The target was a ferrous iron transporter FeoA-like domain-containing protein from Bacillota.

Target sequence: MNGERNLTELKVGDDATIARIDSADDKILKKLMALGVLPGMKVVLLQKFPSYVIKVGNTRIAADEAIARSIIVVKK

Starting nanobody (VHH), numbered sequentially rather than by an antibody scheme: QLQLVESGGGLVQAGGSMRLSCAASGSISGYYMGWHRQAPGKQRELVAAILDDVTYYDDSVKGRFTISRDNTKNTVYLQMNSLKVEDTAVYYCARIDMRIDALVYWGQGTQVTVSS

Backbone model:
């Protein structure tokens, strides 16, 4: 077990570190970078319904399920 | 293998400005480039990043710092204005791969010291 999860596999309140973004779409990568969703950043899952909400740094970000699946993390 | 060399650091009074440069030994076009900093006793933190025309800034530096790049010189810049004592740190340039496990090439760092 390598300890990697995507965001959909976390519980609300979990914190983790972003390992990579598993997406072939450069537009998604650029959007996530602009929001601070980058390898090495800490992330906290705040909400799973009705949409995923995460905290990265001081920014709260809403993501649909597809984007949440693309964000690969390592739980603390 | 890529080498990154930072320069431009030094001592500056609070409220002052400073520009850091990062010269790369190879192409930076098409890559995510970033500036990180590490203050004494703290973990290294991302300050700013750039890919093409898209930028990211940590909240603590928004409106004061500007990242830019010159692909013809393979150089990344960090313009730092309205400097504060809490900006004191070693600043590192990095190339970041978002799709592979945090593979990052680092420079040696340049010291920035902001005196009150």
């Amino acid at each position: 077990m390598n300890g990697e999860r995507n965001l959909t596999e976390l519980k609300v309140g979990d914190d983790a570190t972003i390992a990579r973004i598993d997406s072939a779409d450069d537009k998604i990568l650029k959007k996530l970078m602009a929001l601070g969703v980058l390898p090495g950043m800490k992330v906290v899952l705040l909400q799973k319904f009705p949409s995923y909400v995460i905290k990265v740094g001081n920014t709260r970000i809403a993501a649909d399920e597809a984007i949440a699946r693309s964000i690969i993390v390592v739980k603390k | 293998q890529l080498q990154l060399v930072e320069s431009g650091g030094g001592l500056v009074q609070a409220g002052g400005s400073m520009r850091l440069s990062c010269a790369a030994s190879g192409s930076i076009s098409g890559y995510y480039m970033g500036w990180h900093r590490q203050a004494p006793g703290k973990q290294r933190e991302l300050v700013a990043a750039i890919l093409d025309d898209v930028t990211y800034y940590d909240d603590s530096v928004k409106g004061r710092f500007t990242i830019s790049r010159d692909n013809t010189k393979n150089t990344v810049y960090l313009q730092m204005n309205s400097l504060k004592v809490e900006d004191t740190a070693v600043y590192y340039c990095a190339r970041i791969d978002m799709r592979i496990d945090a593979l990052v090439y680092w420079g040696q760092g340049t010291q920035v010291t902001v005196s009150s």

Every structure here was computed, and every verdict on binding is a prediction drawn from a modelled interface, not a measurement.

## Step 1: A102W

Variant A102W was predicted to lower affinity relative to the starting design. The binder's Ala102, in CDR3, had no lasting contact with the target, and with tryptophan there the complex could not be modelled reliably. A position that touches nothing may still have little room, and the large indole ring may have crowded the loop or the nearby target surface. The starting design remained the running best.

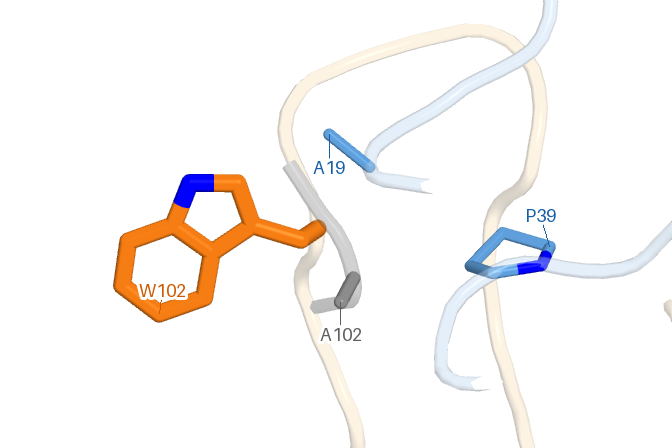
A102W laid onto the earlier design's pose near target Ala19 and Pro39, with the old side chain in gray, the new one in orange and target residues in blue. The close-ups each come from a single predicted structure, whose polar contacts are dashed; the description keeps to bonds found in a majority of the models.

## Step 2: Y56V

For this binder, Y56V was expected to hinder binding. Tyr56 in CDR2 had rested against the target's Ala34, Leu35 and Gly36, where a helix runs into a loop. The valine variant had no dependable placement and was dropped. A broad ring can cover the shallow surface that alanine and glycine leave, whereas short, branched valine probably could not reach across it.

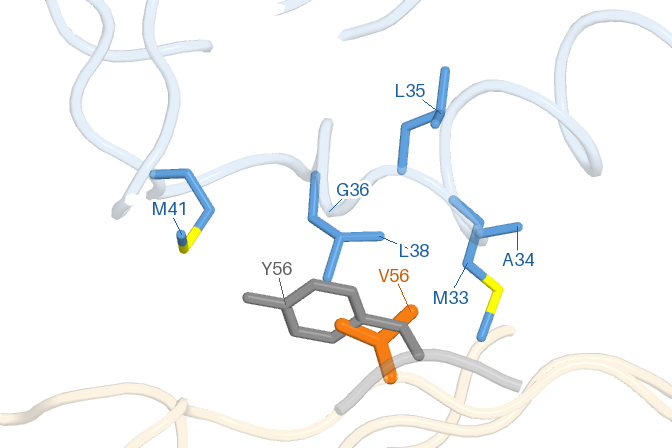
Y56V beside target Ala34, Leu35, Gly36 and Leu38.

## Step 3: M98V+R99V

Following M98V+R99V, the modelled complex showed severely impaired binding. In CDR3, Met98 had made a backbone-to-backbone hydrogen bond with the target's Ile21 and nestled against its Leu29, Met33, Leu38 and Pro39. Neighbouring Arg99 had formed a salt bridge with target Asp26, hydrogen-bonded to the Ser23 backbone and leaned on Leu29.

With two valines, no convincing binding arrangement emerged. The pair gave up both reach and a positive charge, though this step alone could not divide the blame. Neither swap was kept.

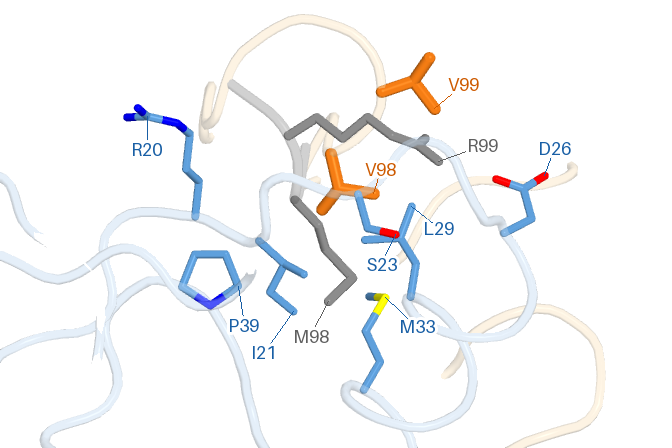
M98V+R99V among target Ile21, Ser23, Asp26, Leu29, Met33 and Pro39.

## Step 4: Y32K

The Y32K variant's predicted affinity sank below that of the running best. Tyr32 in CDR1 had lain against the target's Met33, and the lysine variant's placement was too uncertain to read contacts from. Putting a charge beside a nonpolar methionine was plausibly costly, and the target's nearby Lys30 may have repelled it. The swap was discarded.

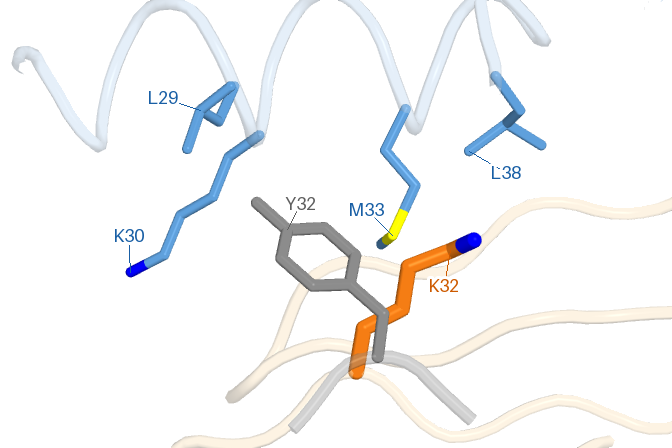
Y32K near target Leu29, Lys30, Met33 and Leu38.

## Step 5: M98A

The prediction for M98A was reduced affinity. Alanine removed most of the binder side chain that had touched target Leu29, Met33, Leu38 and Pro39, and the variant could not be placed with confidence. Alanine can still make backbone hydrogen bonds, so lost nonpolar contact seemed the likelier cause. The drop was smaller than in step 3, but Met98 stayed.

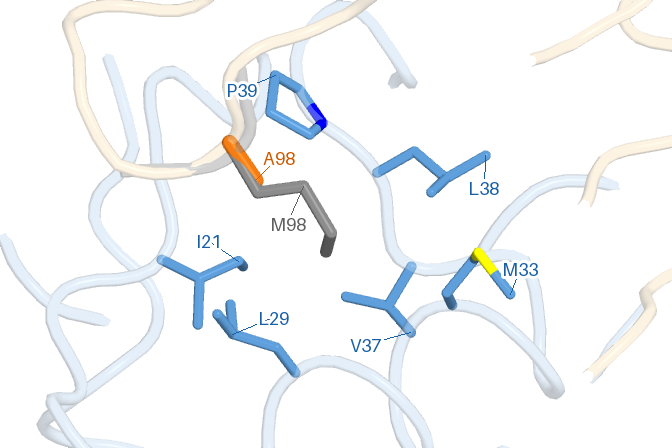
M98A facing target Ile21, Leu29, Met33, Leu38 and Pro39.

## Step 6: R99L

Variant R99L was computed to be strongly affinity-lowering, and it yielded no trustworthy complex. Leucine could in principle replace the nonpolar contact between the binder's Arg99 and target Leu29. Its side chain, however, can neither pair with Asp26 nor donate a hydrogen bond to the Ser23 backbone. That suggested the arginine's charged tip mattered, and the running best was unchanged.

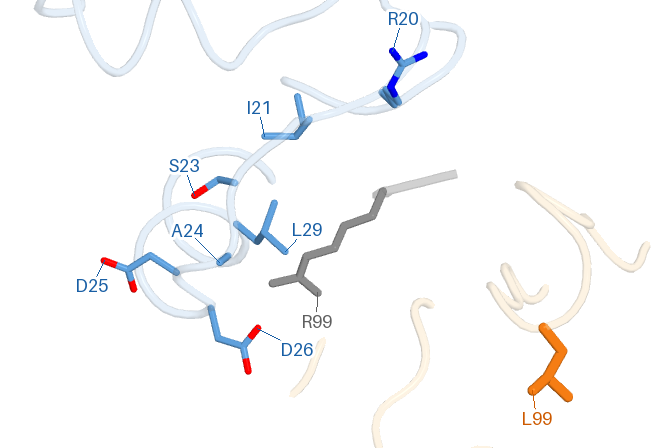
R99L laid onto the earlier design's pose, near target Ser23, Asp26 and Leu29.

## Step 7: A49L

In this nanobody, A49L was predicted to hinder binding. Ala49 in CDR2 had only grazed the target's Met33 and Leu38. A bigger hydrophobic residue can sometimes fill such a gap, but here the model settled on no reliable arrangement. The space may have been too tight for leucine, and alanine was retained.

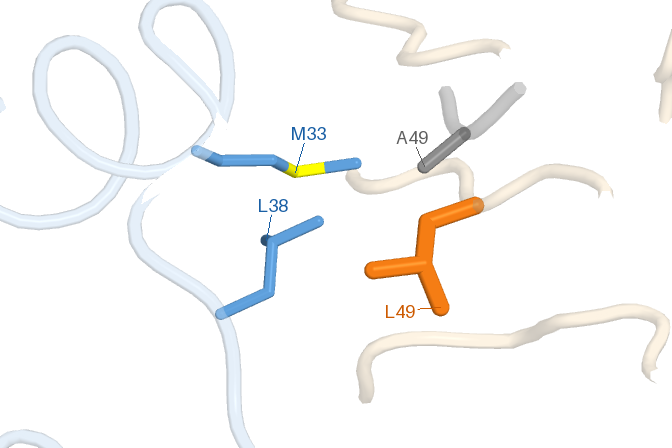
A49L next to target Met33 and Leu38.

## Step 8: Y56I+R99D

Following Y56I+R99D, predicted binding was greatly impaired, and the variant's contacts could not be assigned. Isoleucine removed the binder's ring from target Ala34, Leu35 and Gly36. Aspartate reversed the charge at binder position 99, presumably turning attraction to target Asp26 into repulsion. Both positions had already suffered from single swaps, so either could have contributed. The pair was rejected.

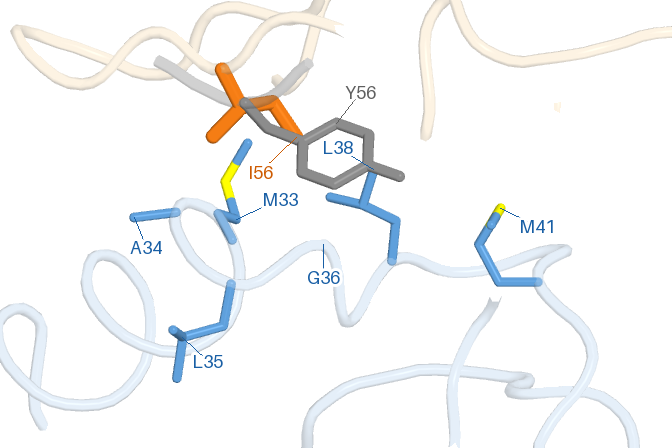
The Y56I swap beside target Ala34, Leu35, Gly36 and Leu38.

## Step 9: Y32W+R99N

The Y32W+R99N variant's computed affinity fell far below that of the running best, again without a dependable structure. Tryptophan added bulk where the binder's Tyr32 had met target Met33, while short, neutral asparagine could not reproduce Arg99's salt bridge with target Asp26. Given step 6, losing arginine might have been enough, so the result said little about tryptophan. The starting design still led.

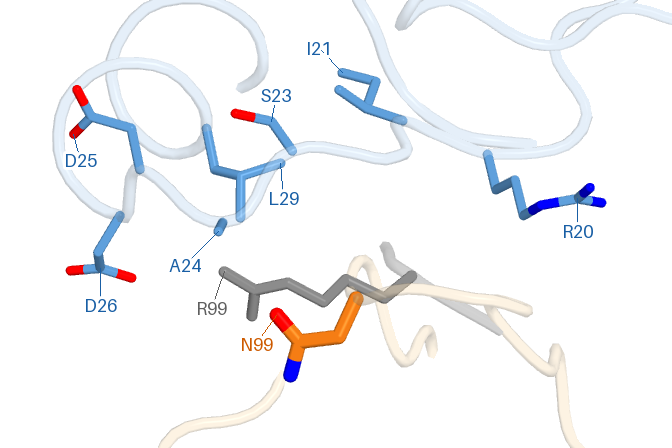
The R99N swap near target Ser23, Asp26 and Leu29.

## Step 10: Y32L

The prediction for Y32L was enhanced affinity. The binder's Leu32 touched target Met33, just as tyrosine had. Elsewhere, binder Tyr56 picked up a contact with target Leu38, and framework Leu46 lost one with target Met41.

A compact, nonpolar side chain may have fitted against the methionine more comfortably than a phenol ring or the lysine of step 4. Y32L was carried forward as the running best.

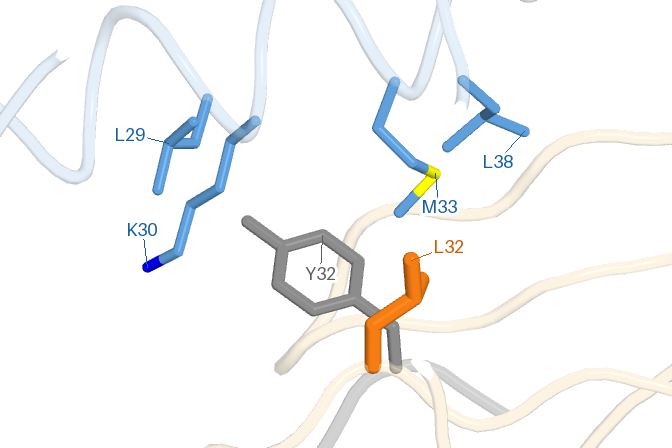
Y32L near target Leu29, Lys30, Met33 and Leu38.

## Step 11: A102G

Variant A102G was modelled as affinity-enhancing. Neither alanine nor glycine at this CDR3 position kept up any contact with the target, so the contacts did not explain the gain. Glycine allows backbone angles that other residues disfavor and takes up the least room, either of which might have eased the loop. That reading also fitted the loss with tryptophan. The running best now carried Y32L+A102G.

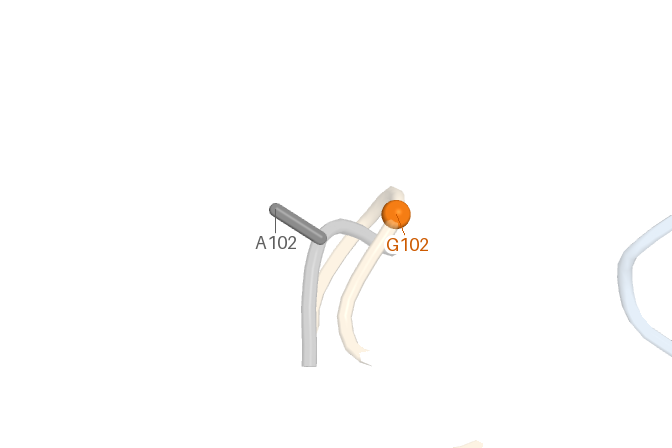
A102G, with no target residue close enough to be drawn.

## Step 12: Y56K

For this binder, Y56K was expected to hinder binding severely. In the running best, Tyr56 had covered the target's Leu35, Gly36 and Leu38, whereas lysine touched only Gly36. Lysine has length, but it lacks a flat face and ends in a charge poorly suited to a nonpolar patch. Together with Y56V, this pointed to a need for a broad ring, and tyrosine stayed.

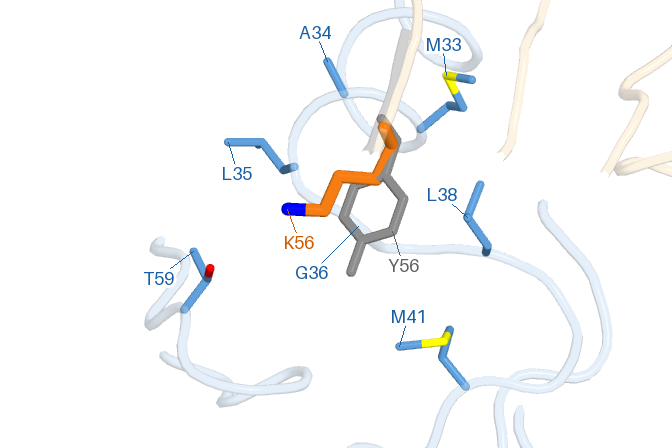
Y56K beside target Leu35, Gly36, Leu38 and Met41.

## Step 13: R99W

Following R99W, the complex showed much weaker predicted binding. The binder's Trp99 kept the hydrogen bond to the target's Ser23 backbone and the contact with Leu29, but lost the Asp26 salt bridge and a contact with Ala24. Next door, binder Met98 came away from target Leu29 and Met33.

Keeping the hydrogen bond was evidently not enough. The missing charge and the disturbance of Met98 probably both counted, and the swap was dropped.

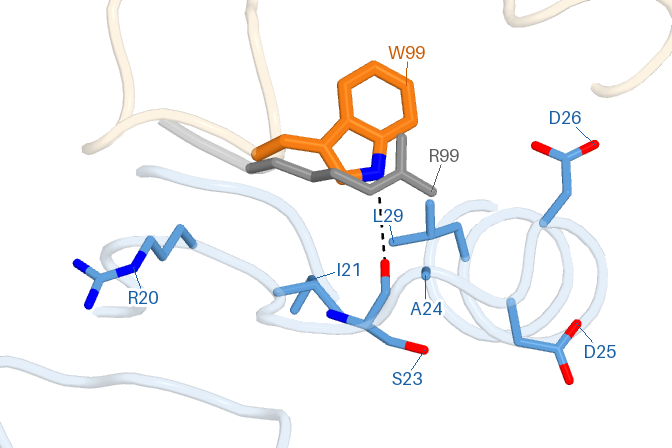
R99W near target Ser23, Ala24, Asp26 and Leu29.

## Step 14: L32G+D101S

The L32G+D101S variant's predicted affinity rose above that of the running best. Asp101 in CDR3 had sat close to the target's Glu4, another negative charge. Serine removed that pairing and only brushed target Ala19 and Arg20. In CDR1, glycine gave up the contacts that leucine had by then been making with target Met33 and Leu38.

The wider interface shifted too. Binder Leu46 gained contacts with target Gly36 and Leu38, while binder Asp52 came near the like-charged target Asp26. Binder Leu51 left target Lys30, and hydrogen bonds disappeared between binder Asp59 and target Asn58 and between the backbones of binder Met98 and target Ile21.

Relief of charge repulsion could have outweighed these losses, or glycine could have let the surfaces settle differently. Neither swap was tried alone, so neither could take the credit. Both joined A102G in the running best.

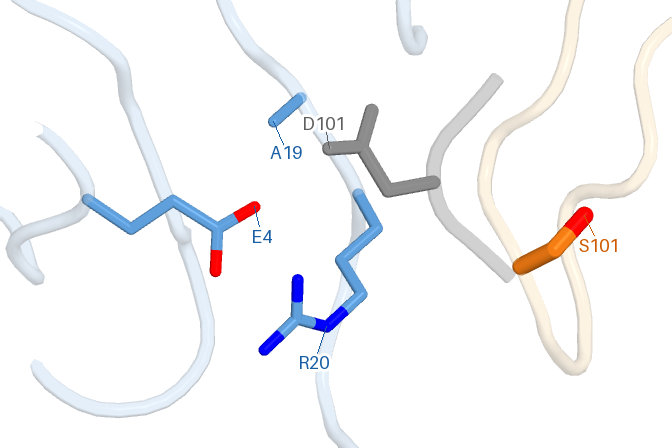
The D101S swap near target Glu4, Ala19 and Arg20.

## Step 15: R99S

The prediction for R99S was reduced affinity. The binder's Ser99 still touched target Leu29 and avoided arginine's closeness to the positive Lys30, but the Asp26 salt bridge was gone. Binder Leu51 gained contacts with target Leu29 and Lys30, and binder Met98 recovered its backbone bond to target Ile21 while losing Pro39.

Those compensations may explain why the drop was milder than with leucine or tryptophan, although the surrounding design also differed. Arg99 was retained.

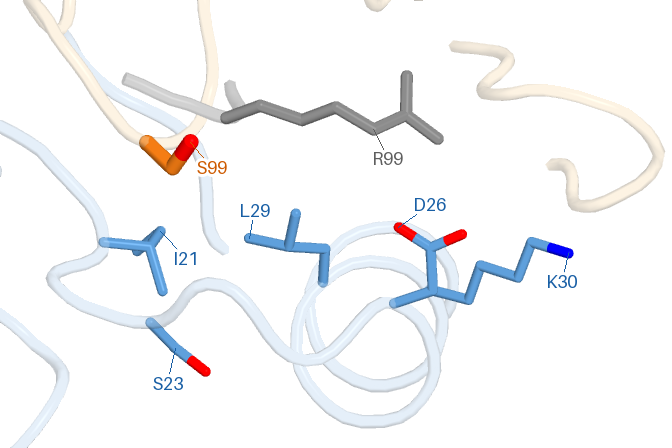
R99S near target Ser23, Asp26, Leu29 and Lys30.

## Step 16: S101I

Variant S101I was computed to be strongly affinity-lowering. The binder's Ser101 had lightly touched target Ala19 and Arg20, and isoleucine grazed only Arg20. Binder Leu46 lost target Gly36, yet other changes looked favorable. Binder Met98 regained the Ile21 backbone bond and the Leu29 contact, Arg99 regained its bond to target Ser23, and the like-charge approaches of binder Asp52 and Arg99 to the target disappeared.

The contacts therefore did not account for so large a drop. A branched, hydrophobic residue may have been awkward in this loop beside a charged target side chain. Serine stayed.

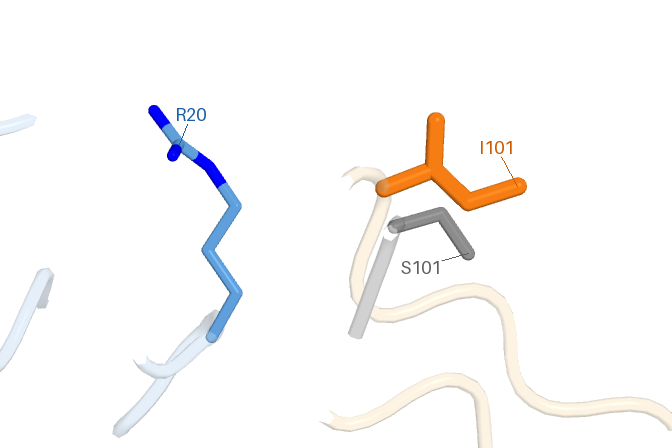
S101I next to target Arg20.

## The best design and what the target wants

The best design came from step 14 and differed from the start by Y32G+D101S+A102G. Its predicted binding was far better than the starting design's, and its interface was modelled with confidence.

Final sequence: QLQLVESGGGLVQAGGSMRLSCAASGSISGYGMGWHRQAPGKQRELVAAILDDVTYYDDSVKGRFTISRDNTKNTVYLQMNSLKVEDTAVYYCARIDMRISGLVYWGQGTQVTVSS

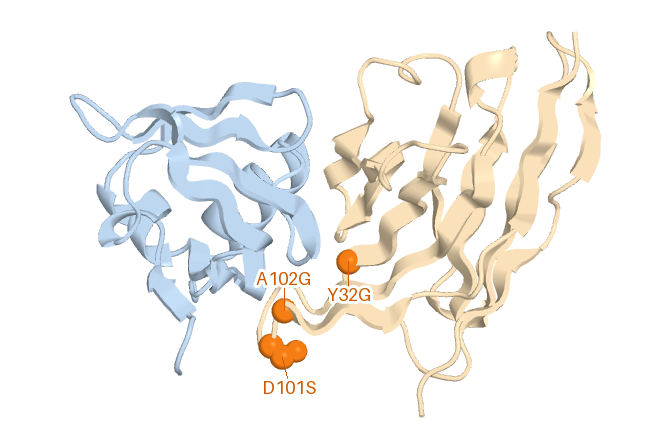
The whole final complex, with the target in pale blue, the binder in pale orange and the Y32G+D101S+A102G positions as orange spheres.

The predictions favored a binder that covered the target's nonpolar stretch from Met33 to Pro39. That meant an aromatic ring at binder position 56, lying over target Met33 through Gly36, and a long, flexible, nonpolar side chain at 98, against target Met33, Leu38 and Pro39. The binder's Leu46, Leu51, Val54, Ile96 and Val104 completed this cover, although none of them was varied.

At the edge of that patch, the predictions favored arginine at binder position 99, paired with target Asp26, and every variant lacking it fared worse. The final model also had salt bridges from binder Asp52 and Asp53 to target Lys30 and a hydrogen bond from binder Gln43 to target Lys42, none of them tested by a swap.

Around these anchors, small binder residues were preferred: alanine at 49, glycine at 102, and glycine at 32 together with serine at 101. Leucine also outranked tyrosine at 32. The choices predicted to weaken binding were bulky hydrophobic residues at 49, 101 or 102, lysine at 32 or 56, shortened side chains at 56 or 98, and giving up Arg99.